Researcher: How does a binder cover exposed hydrophobic side chains while also satisfying the charged and polar groups beside them? That is the problem at this site on an archaeal HTH arsR-type domain-containing protein.

The target sequence is: MNYFICMDYDMLAFVKDGKYRIKVLQYLRDNPRLSSEIASYLAIKPASTSRILRDLKDKGLVNSISENTRTVLYSLSDKGKKILEVLK

The starting minibinder, 77 residues long, is: SISPEEEERRVRELIGMYRRVARILRRALRRGLLSYEIILGTLNSIYRNRGYKSERERRIFLAFKRELRGELKEMAQ

In silico complex, binder last:
């Protein structure tokens, strides 16, 4: 119980730090999305989108499946779903 | 409007993109990473979010969507 609460707290701070992290997690709630779809949704450059997604993936909040660096499908992990439920 | 040369380049890129997406979605289904229902939602989302410059591009995408959906349905049974 305690370390679950501690991990959630650290992860909540990470997700709240920055303009786009929450938006990306919310956009992935209903469906997996291509990185290009996420970039369009956020109206930012592909490179900026890739950095946001790498940070989220490194924290275990999203999963990815790819054929190459240009075609990457992202989905919410179980951890990402739980964090999003707490944020409401 | 776009030139025939530009349209042909866009069509080739579209076909390549959808072949890569198809391989990703087949792998996701085979490995149990995504359910069939979620994969259908993913495919529909990609279709809705794609901007097209020509009716030819739109028709090609619809054909790929239809074929892939049928293949994935067979795989899920």

Modeller: The structures and binding effects here are all computed, so they are plausible guesses rather than measurements. At the start, the binder's first helix lies against the target's Ile65, Ser66, Glu67, Thr71 and Leu73. Its second helix covers the target's Pro32 and Leu34 and hydrogen-bonds to Tyr27, Arg33 and Glu37. Each mutant is built on, and compared with, the baseline, meaning the best design so far.

Researcher: Would you expect Met75 to Glu to help this binder engage the target?

Modeller: No, predicted engagement seems unaffected. Position 75 is in the third helix, where neither side chain makes steady contact with the target. The baseline keeps methionine.

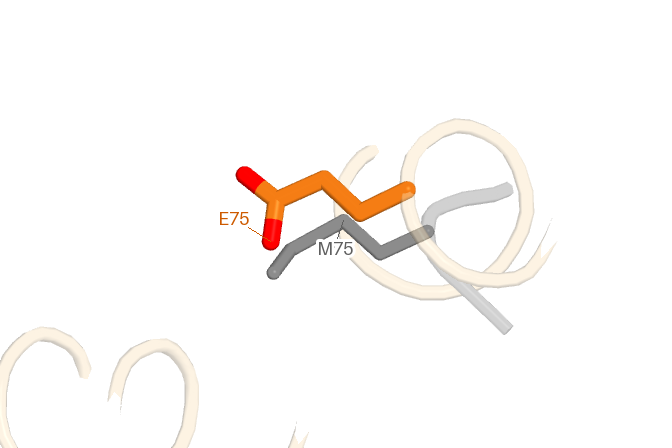
Met75 to Glu, with the old side chain gray and the new one orange; target residues, blue in close-ups, are too distant to appear. The close-ups each come from a single predicted structure, whose polar contacts are dashed; a bond that most other predictions lack is treated as absent in the text.

Researcher: How do Ala28 to Phe and Thr42 to Asn together alter the interaction?

Modeller: The predicted interaction is greatly diminished, and both are dropped. Ala28 in the first helix grazes the target's Ile65, while Thr42 in the second rests on its Pro32 and Leu73. The mutant cannot be placed reliably. Phenylalanine may crowd the interface, or asparagine may suit that nonpolar patch poorly.

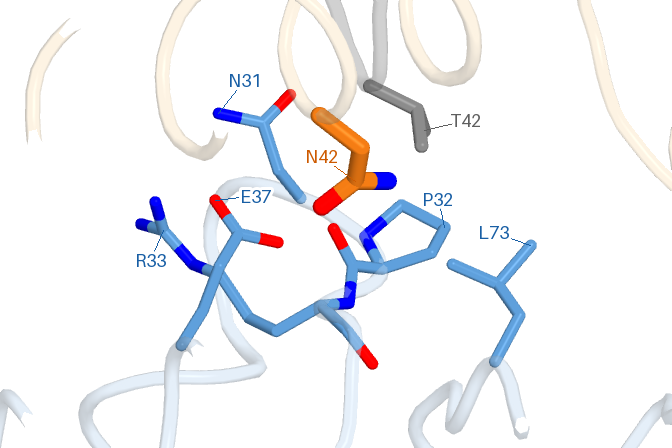
Thr42 to Asn, overlaid on the earlier pose, with target Asn31, Pro32, Arg33, Glu37 and Leu73.

Researcher: In what direction, if any, would Arg20 to Thr move binding?

Modeller: Predicted binding stays put, so arginine remains. In the first helix, Arg20 touches and hydrogen-bonds to the target's Thr71, but lies near its positive Arg70. Threonine keeps the packing and loses both the bond and the repulsion, which may offset each other.

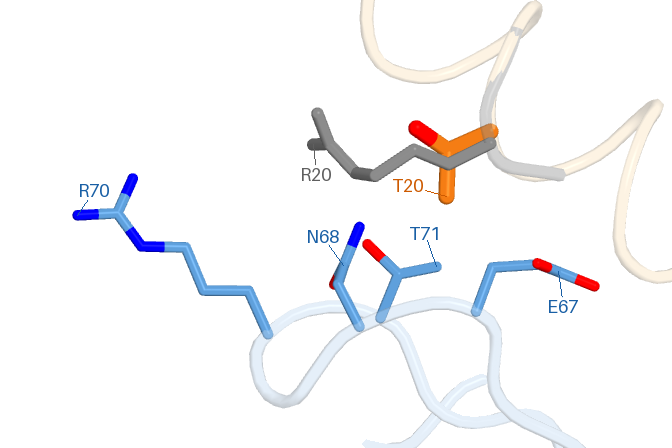
Arg20 to Thr, with target Glu67, Asn68, Arg70 and Thr71.

Researcher: Can the Arg23 to Asn mutant out-bind the baseline?

Modeller: No, it ties in the prediction and is not kept. Arg23, in the first helix, forms a salt bridge with the target's Glu67. Asparagine still lies against that glutamate and offers a hydrogen bond, apparently an adequate substitute.

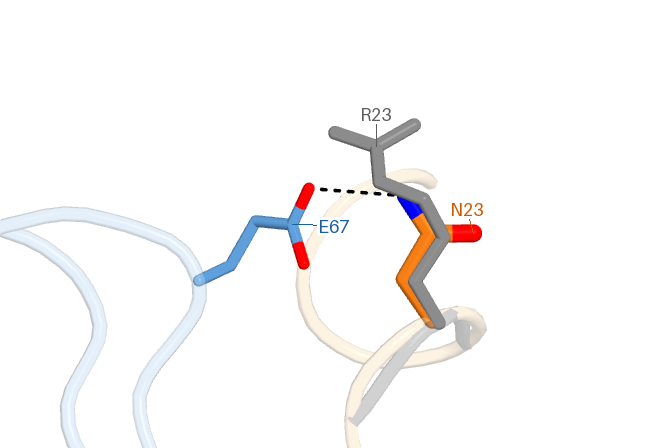
Arg23 to Asn, with target Glu67.

Researcher: Would you expect Ile15 to Arg with Thr42 to Ala to help?

Modeller: Yes, the pair is predicted to help, and it becomes the baseline. Position 15, in the first helix, has no steady target contact either way. Ala42 still touches the target's Pro32 but no longer reaches Leu73. A smaller side chain may let the second helix settle more comfortably, though neither mutation can be credited alone.

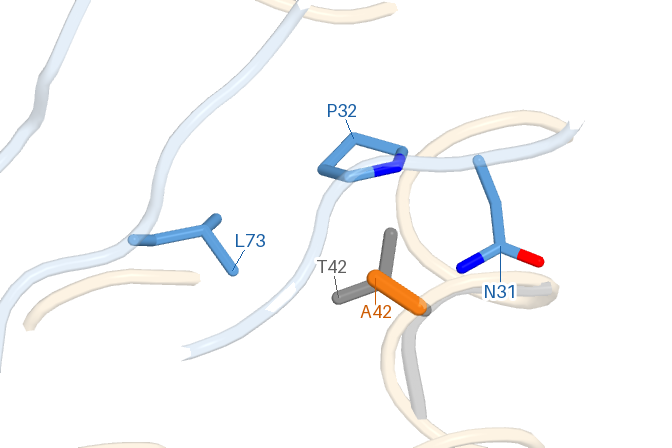
Thr42 to Ala, with target Asn31, Pro32 and Leu73.

Researcher: What do Ile24 to Phe and Ile46 to Arg do to the interaction?

Modeller: They sharply diminish it in the prediction, so both isoleucines stay. Ile24, in the first helix, nestles among the target's Ile65, Ser66, Glu67, Thr71 and Leu73, and Ile46, in the second, covers the target's Leu34. No dependable bound arrangement emerges for the mutant. Either a bulky ring in the first spot or a charge in the second could be responsible.

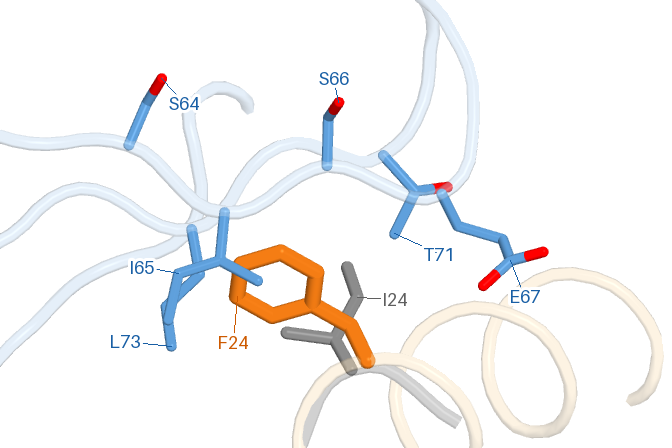
Ile24 to Phe, overlaid on the earlier pose, with target residues including Ile65, Thr71 and Leu73.

Researcher: Which way, if any, would Arg50 to Tyr move binding?

Modeller: Upward, by the prediction, and Tyr50 joins the baseline. Neither residue at this binder loop position touches the target steadily, so the contacts do not explain the gain.

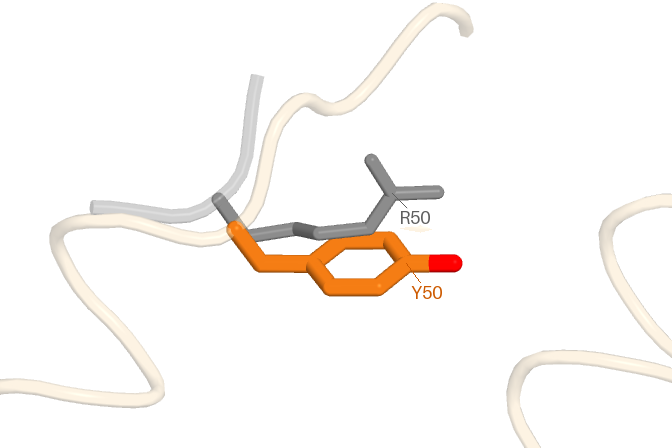
Arg50 to Tyr, with no target residue near enough to draw.

Researcher: Can Gly16 to Ala out-bind that baseline?

Modeller: No, modelled binding is level, and glycine stays. Neither residue at this first-helix position has a lasting target contact. Elsewhere, the binder's Arg48 no longer sits near the target's like-charged Arg33, with no evident benefit.

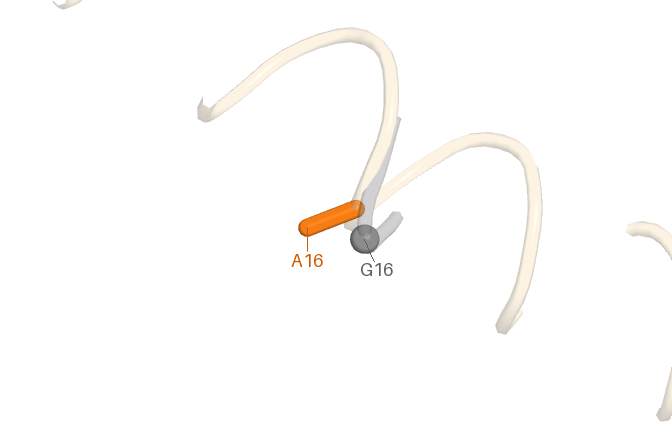
Gly16 to Ala, with no target residue near enough to draw.

Researcher: Would Arg20 to Ala with Leu34 to Ala help the binder engage?

Modeller: No, they are expected to hinder it severely and are discarded. Ala20 touches the target's Glu67 and Thr71 but lacks the hydrogen bond to Thr71. The binder's own Leu34, in a loop, spans the target's Pro32 and Ile65, and alanine loses both contacts. Since position 20 tolerates threonine, the lost hydrophobic cover is the likelier cause, though it is not isolated.

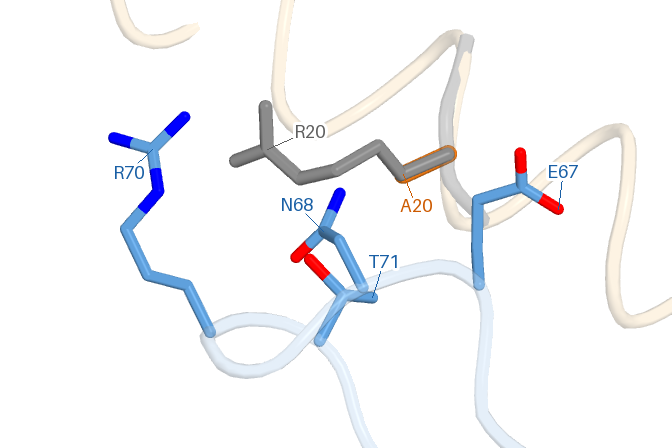
Arg20 to Ala, with target Glu67, Asn68, Arg70 and Thr71.

Researcher: State how Ile46 to Glu alters the interaction.

Modeller: The computed interaction is greatly diminished, so isoleucine stays. Ile46 lies against the target's Leu34, whereas the mutant finds no convincing placement. Burying a carboxylate against leucine is probably costly, and the target's nearby Glu37 may repel it.

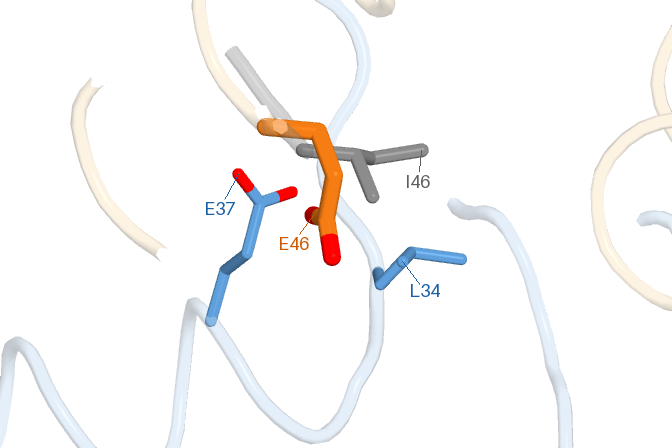
Ile46 to Glu, overlaid on the earlier pose, with target Leu34 and Glu37.

Researcher: In what direction would Arg20 to Gln with Ile46 to His move binding?

Modeller: Steeply downward in the prediction, and neither is kept. Gln20 touches the target's Thr69 and Thr71 without arginine's hydrogen bond. His46 gives up the target's Leu34 to bond with Glu37, while the binder's Ser45 and Asn49 lose their bonds to that glutamate. One new polar contact seems poor compensation.

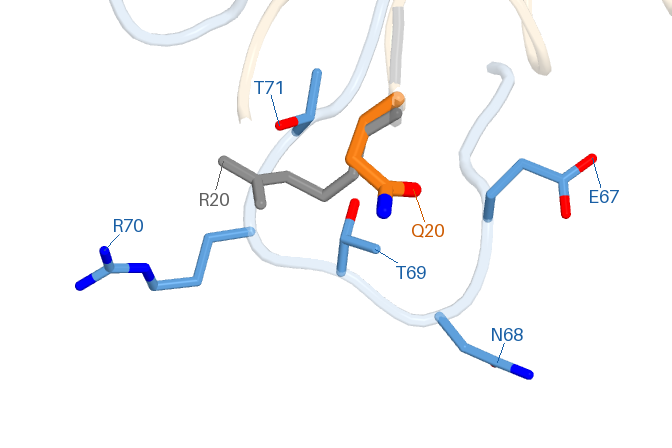
Arg20 to Gln, with target Glu67 through Thr71.

Researcher: Can a mutant with Met17 to Phe and Ile38 to Gln out-bind the baseline?

Modeller: Yes, it is predicted to, and both mutations carry forward. Met17, in the first helix, has no steady target contact, but phenylalanine reaches the target's Leu34. In the second helix, Gln38 rests on the target's Pro32 just as isoleucine does. Extra hydrophobic cover is a plausible reason, although the two effects are not separated.

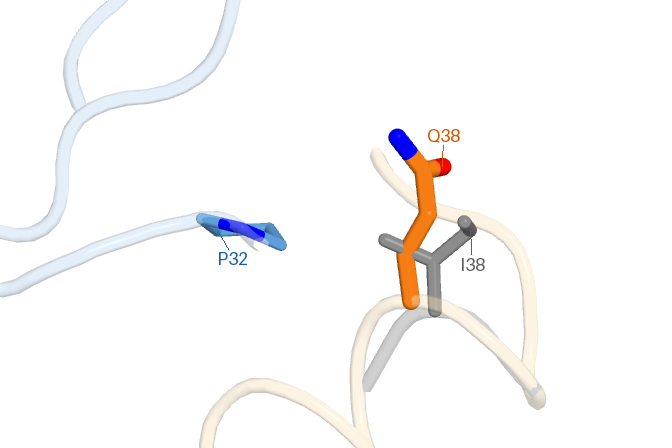
Ile38 to Gln, with target Pro32.

Researcher: Would you expect Arg20 to Ser to help?

Modeller: No, modelled engagement seems unaffected, and the baseline stands. Serine touches the target's Glu67 and Thr71 and hydrogen-bonds to Asn68 instead of Thr71. This polar stretch appears to accept several kinds of partner.

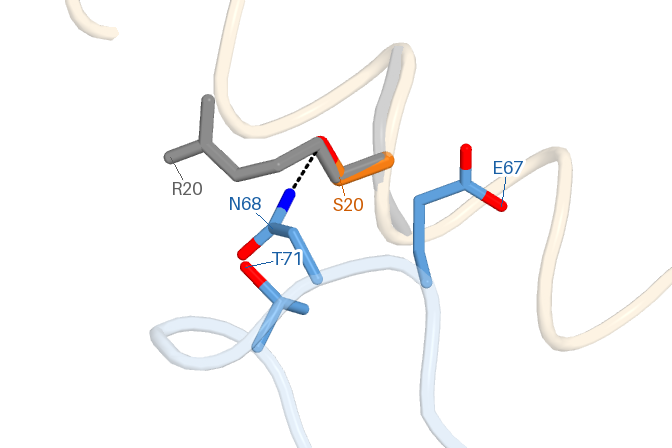
Arg20 to Ser, with target Glu67, Asn68 and Thr71.

Researcher: How do Arg20 to Glu and Asn49 to Asp alter the interaction?

Modeller: It is predicted to diminish, so both are set aside. Glu20 still bonds to the target's Thr71, now including its backbone. In the second helix, Asn49 hydrogen-bonds to the target's Glu37, whereas aspartate puts a like charge beside it. The binder's Arg23 also loses its salt bridge to target Glu67, and its Arg27 loses a bond to the backbone of target Ser66. Repulsion and these losses may both contribute.

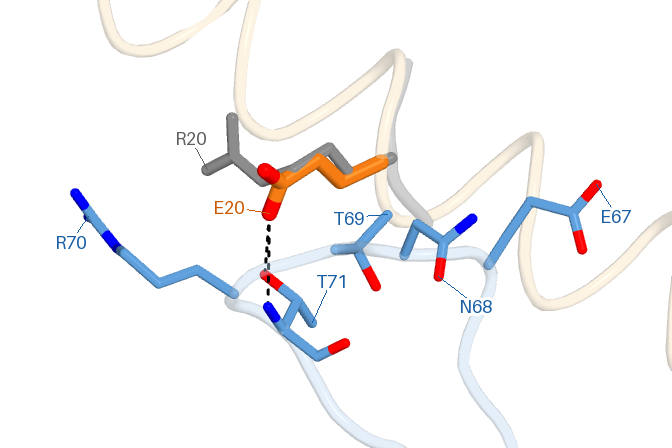
Arg20 to Glu, with target Glu67 through Thr71.

Researcher: Which way would Val21 to Pro with Ala42 to Val move binding?

Modeller: Far downward, as computed, and both are dropped. Val21 only brushes the target's Leu34, and Ala42 sits against its Pro32, but the mutant has no trustworthy docked position. Proline may distort the first helix, or valine may fit poorly at 42, although similarly sized threonine is accommodated there in the starting design.

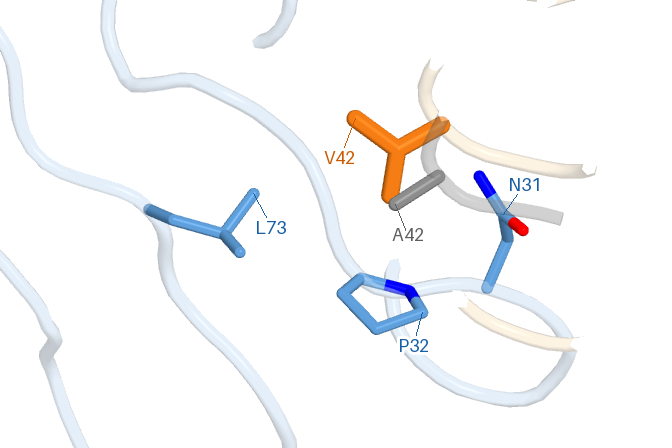
Ala42 to Val, overlaid on the earlier pose, with target Asn31, Pro32 and Leu73.

Researcher: Can Phe17 to Thr with Asn49 to Lys out-bind the baseline?

Modeller: No, it is predicted to fall far short and is not kept. Thr17 loses the contact with the target's Leu34. Lys49 touches the target's Ser36 and Glu37, but hydrogen-bonds to Ser40 instead of Glu37, and the binder's Tyr50 gains a bond to Ser36. These additions apparently cannot replace what is lost.

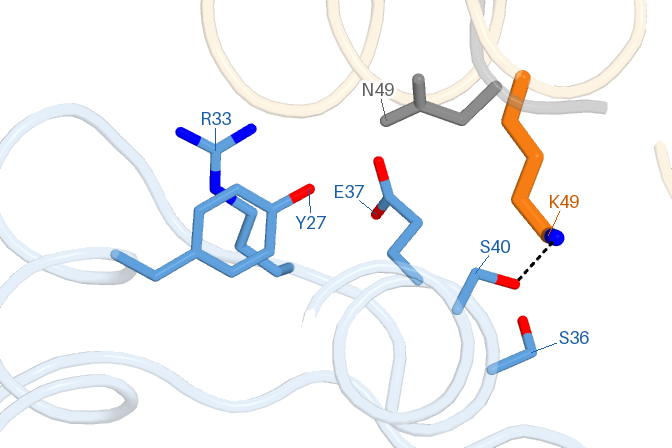
Asn49 to Lys, with target Tyr27, Arg33, Ser36, Glu37 and Ser40.

Researcher: Would you expect Ile46 to His with Asn49 to Thr to help?

Modeller: No, predicted engagement suffers badly, and the baseline holds. His46 again trades the target's Leu34 for a bond to Glu37. Thr49 loses Glu37 and merely skims the target's Tyr27. The binder's Ser45 also lets go of Glu37, and its Leu34 leaves the target's Ile65, suggesting that the disturbance spreads.

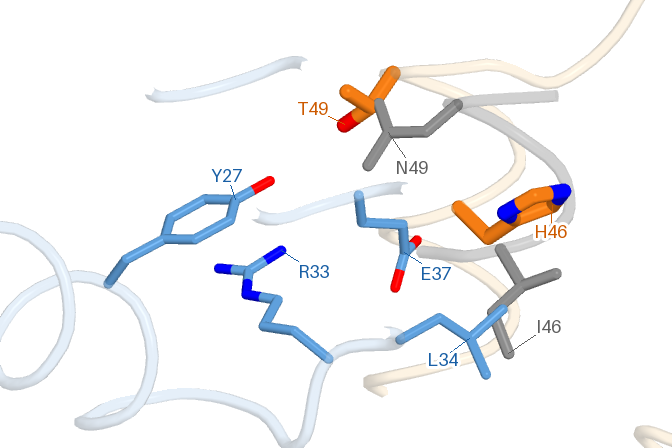
Asn49 to Thr and Ile46 to His, with target Tyr27, Arg33, Leu34 and Glu37.

Researcher: State how Ile24 to Phe alone alters the interaction.

Modeller: The modelled interaction is greatly diminished, so isoleucine stays. Its close fit against the target's strands gives way to a complex that cannot be predicted with confidence. This mutation is damaging by itself, probably because the ring is too large for the space.

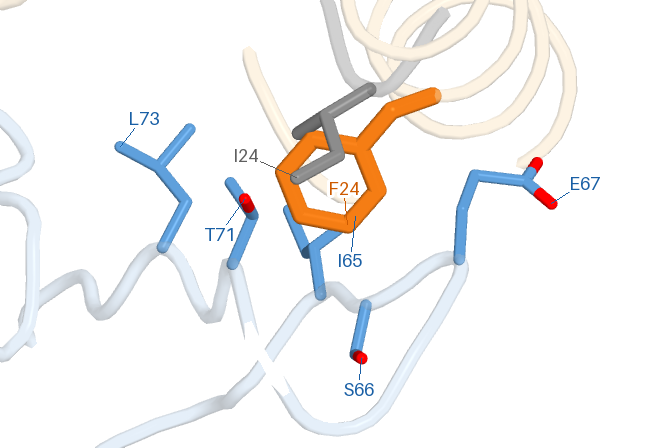
Ile24 to Phe, with target Ile65, Ser66, Glu67, Thr71 and Leu73.

Researcher: Which design comes out best overall?

Modeller: The one carrying Ile15 to Arg, Met17 to Phe, Ile38 to Gln, Thr42 to Ala and Arg50 to Tyr. It is predicted to bind far better than the start, with a confidently modelled interface.

Its sequence is: SISPEEEERRVRELRGFYRRVARILRRALRRGLLSYEQILGALNSIYRNYGYKSERERRIFLAFKRELRGELKEMAQ

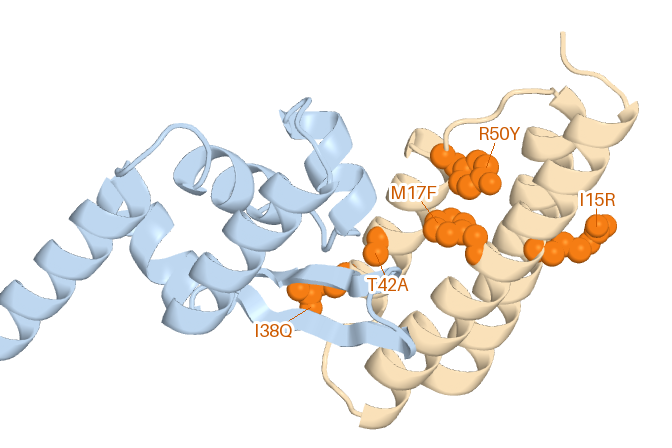
The whole final complex, with the target pale blue, the binder pale orange and side chains that differ from the start as orange spheres.

Researcher: What does this target want from a binder?

Modeller: The predictions favor closely fitted hydrophobic contacts: binder Ile24 against the target's strands, binder Ile46 and Phe17 over the target's Leu34, and binder Leu33 and Leu34 on the patch formed by the target's Ile65 and Pro32. Small Ala42 and Gln38 also meet that proline, though each arrives with another mutation. Tyr50 helps for reasons the contacts leave open.

Around this core, they favor hydrogen-bond donors facing the target's glutamates, with Ser45 and Asn49 at Glu37, and Arg23 and Arg27 at Glu67. Binder position 23 also accepts asparagine, and 20 accepts serine or threonine. They disfavor phenylalanine at 24 and glutamate at 46. Less certainly, since the evidence comes from paired mutations, they also disfavor other polar residues at 46, replacing Asn49, trimming the binder's Phe17 or Leu34, adding bulk at 28 or 42, and putting proline at 21.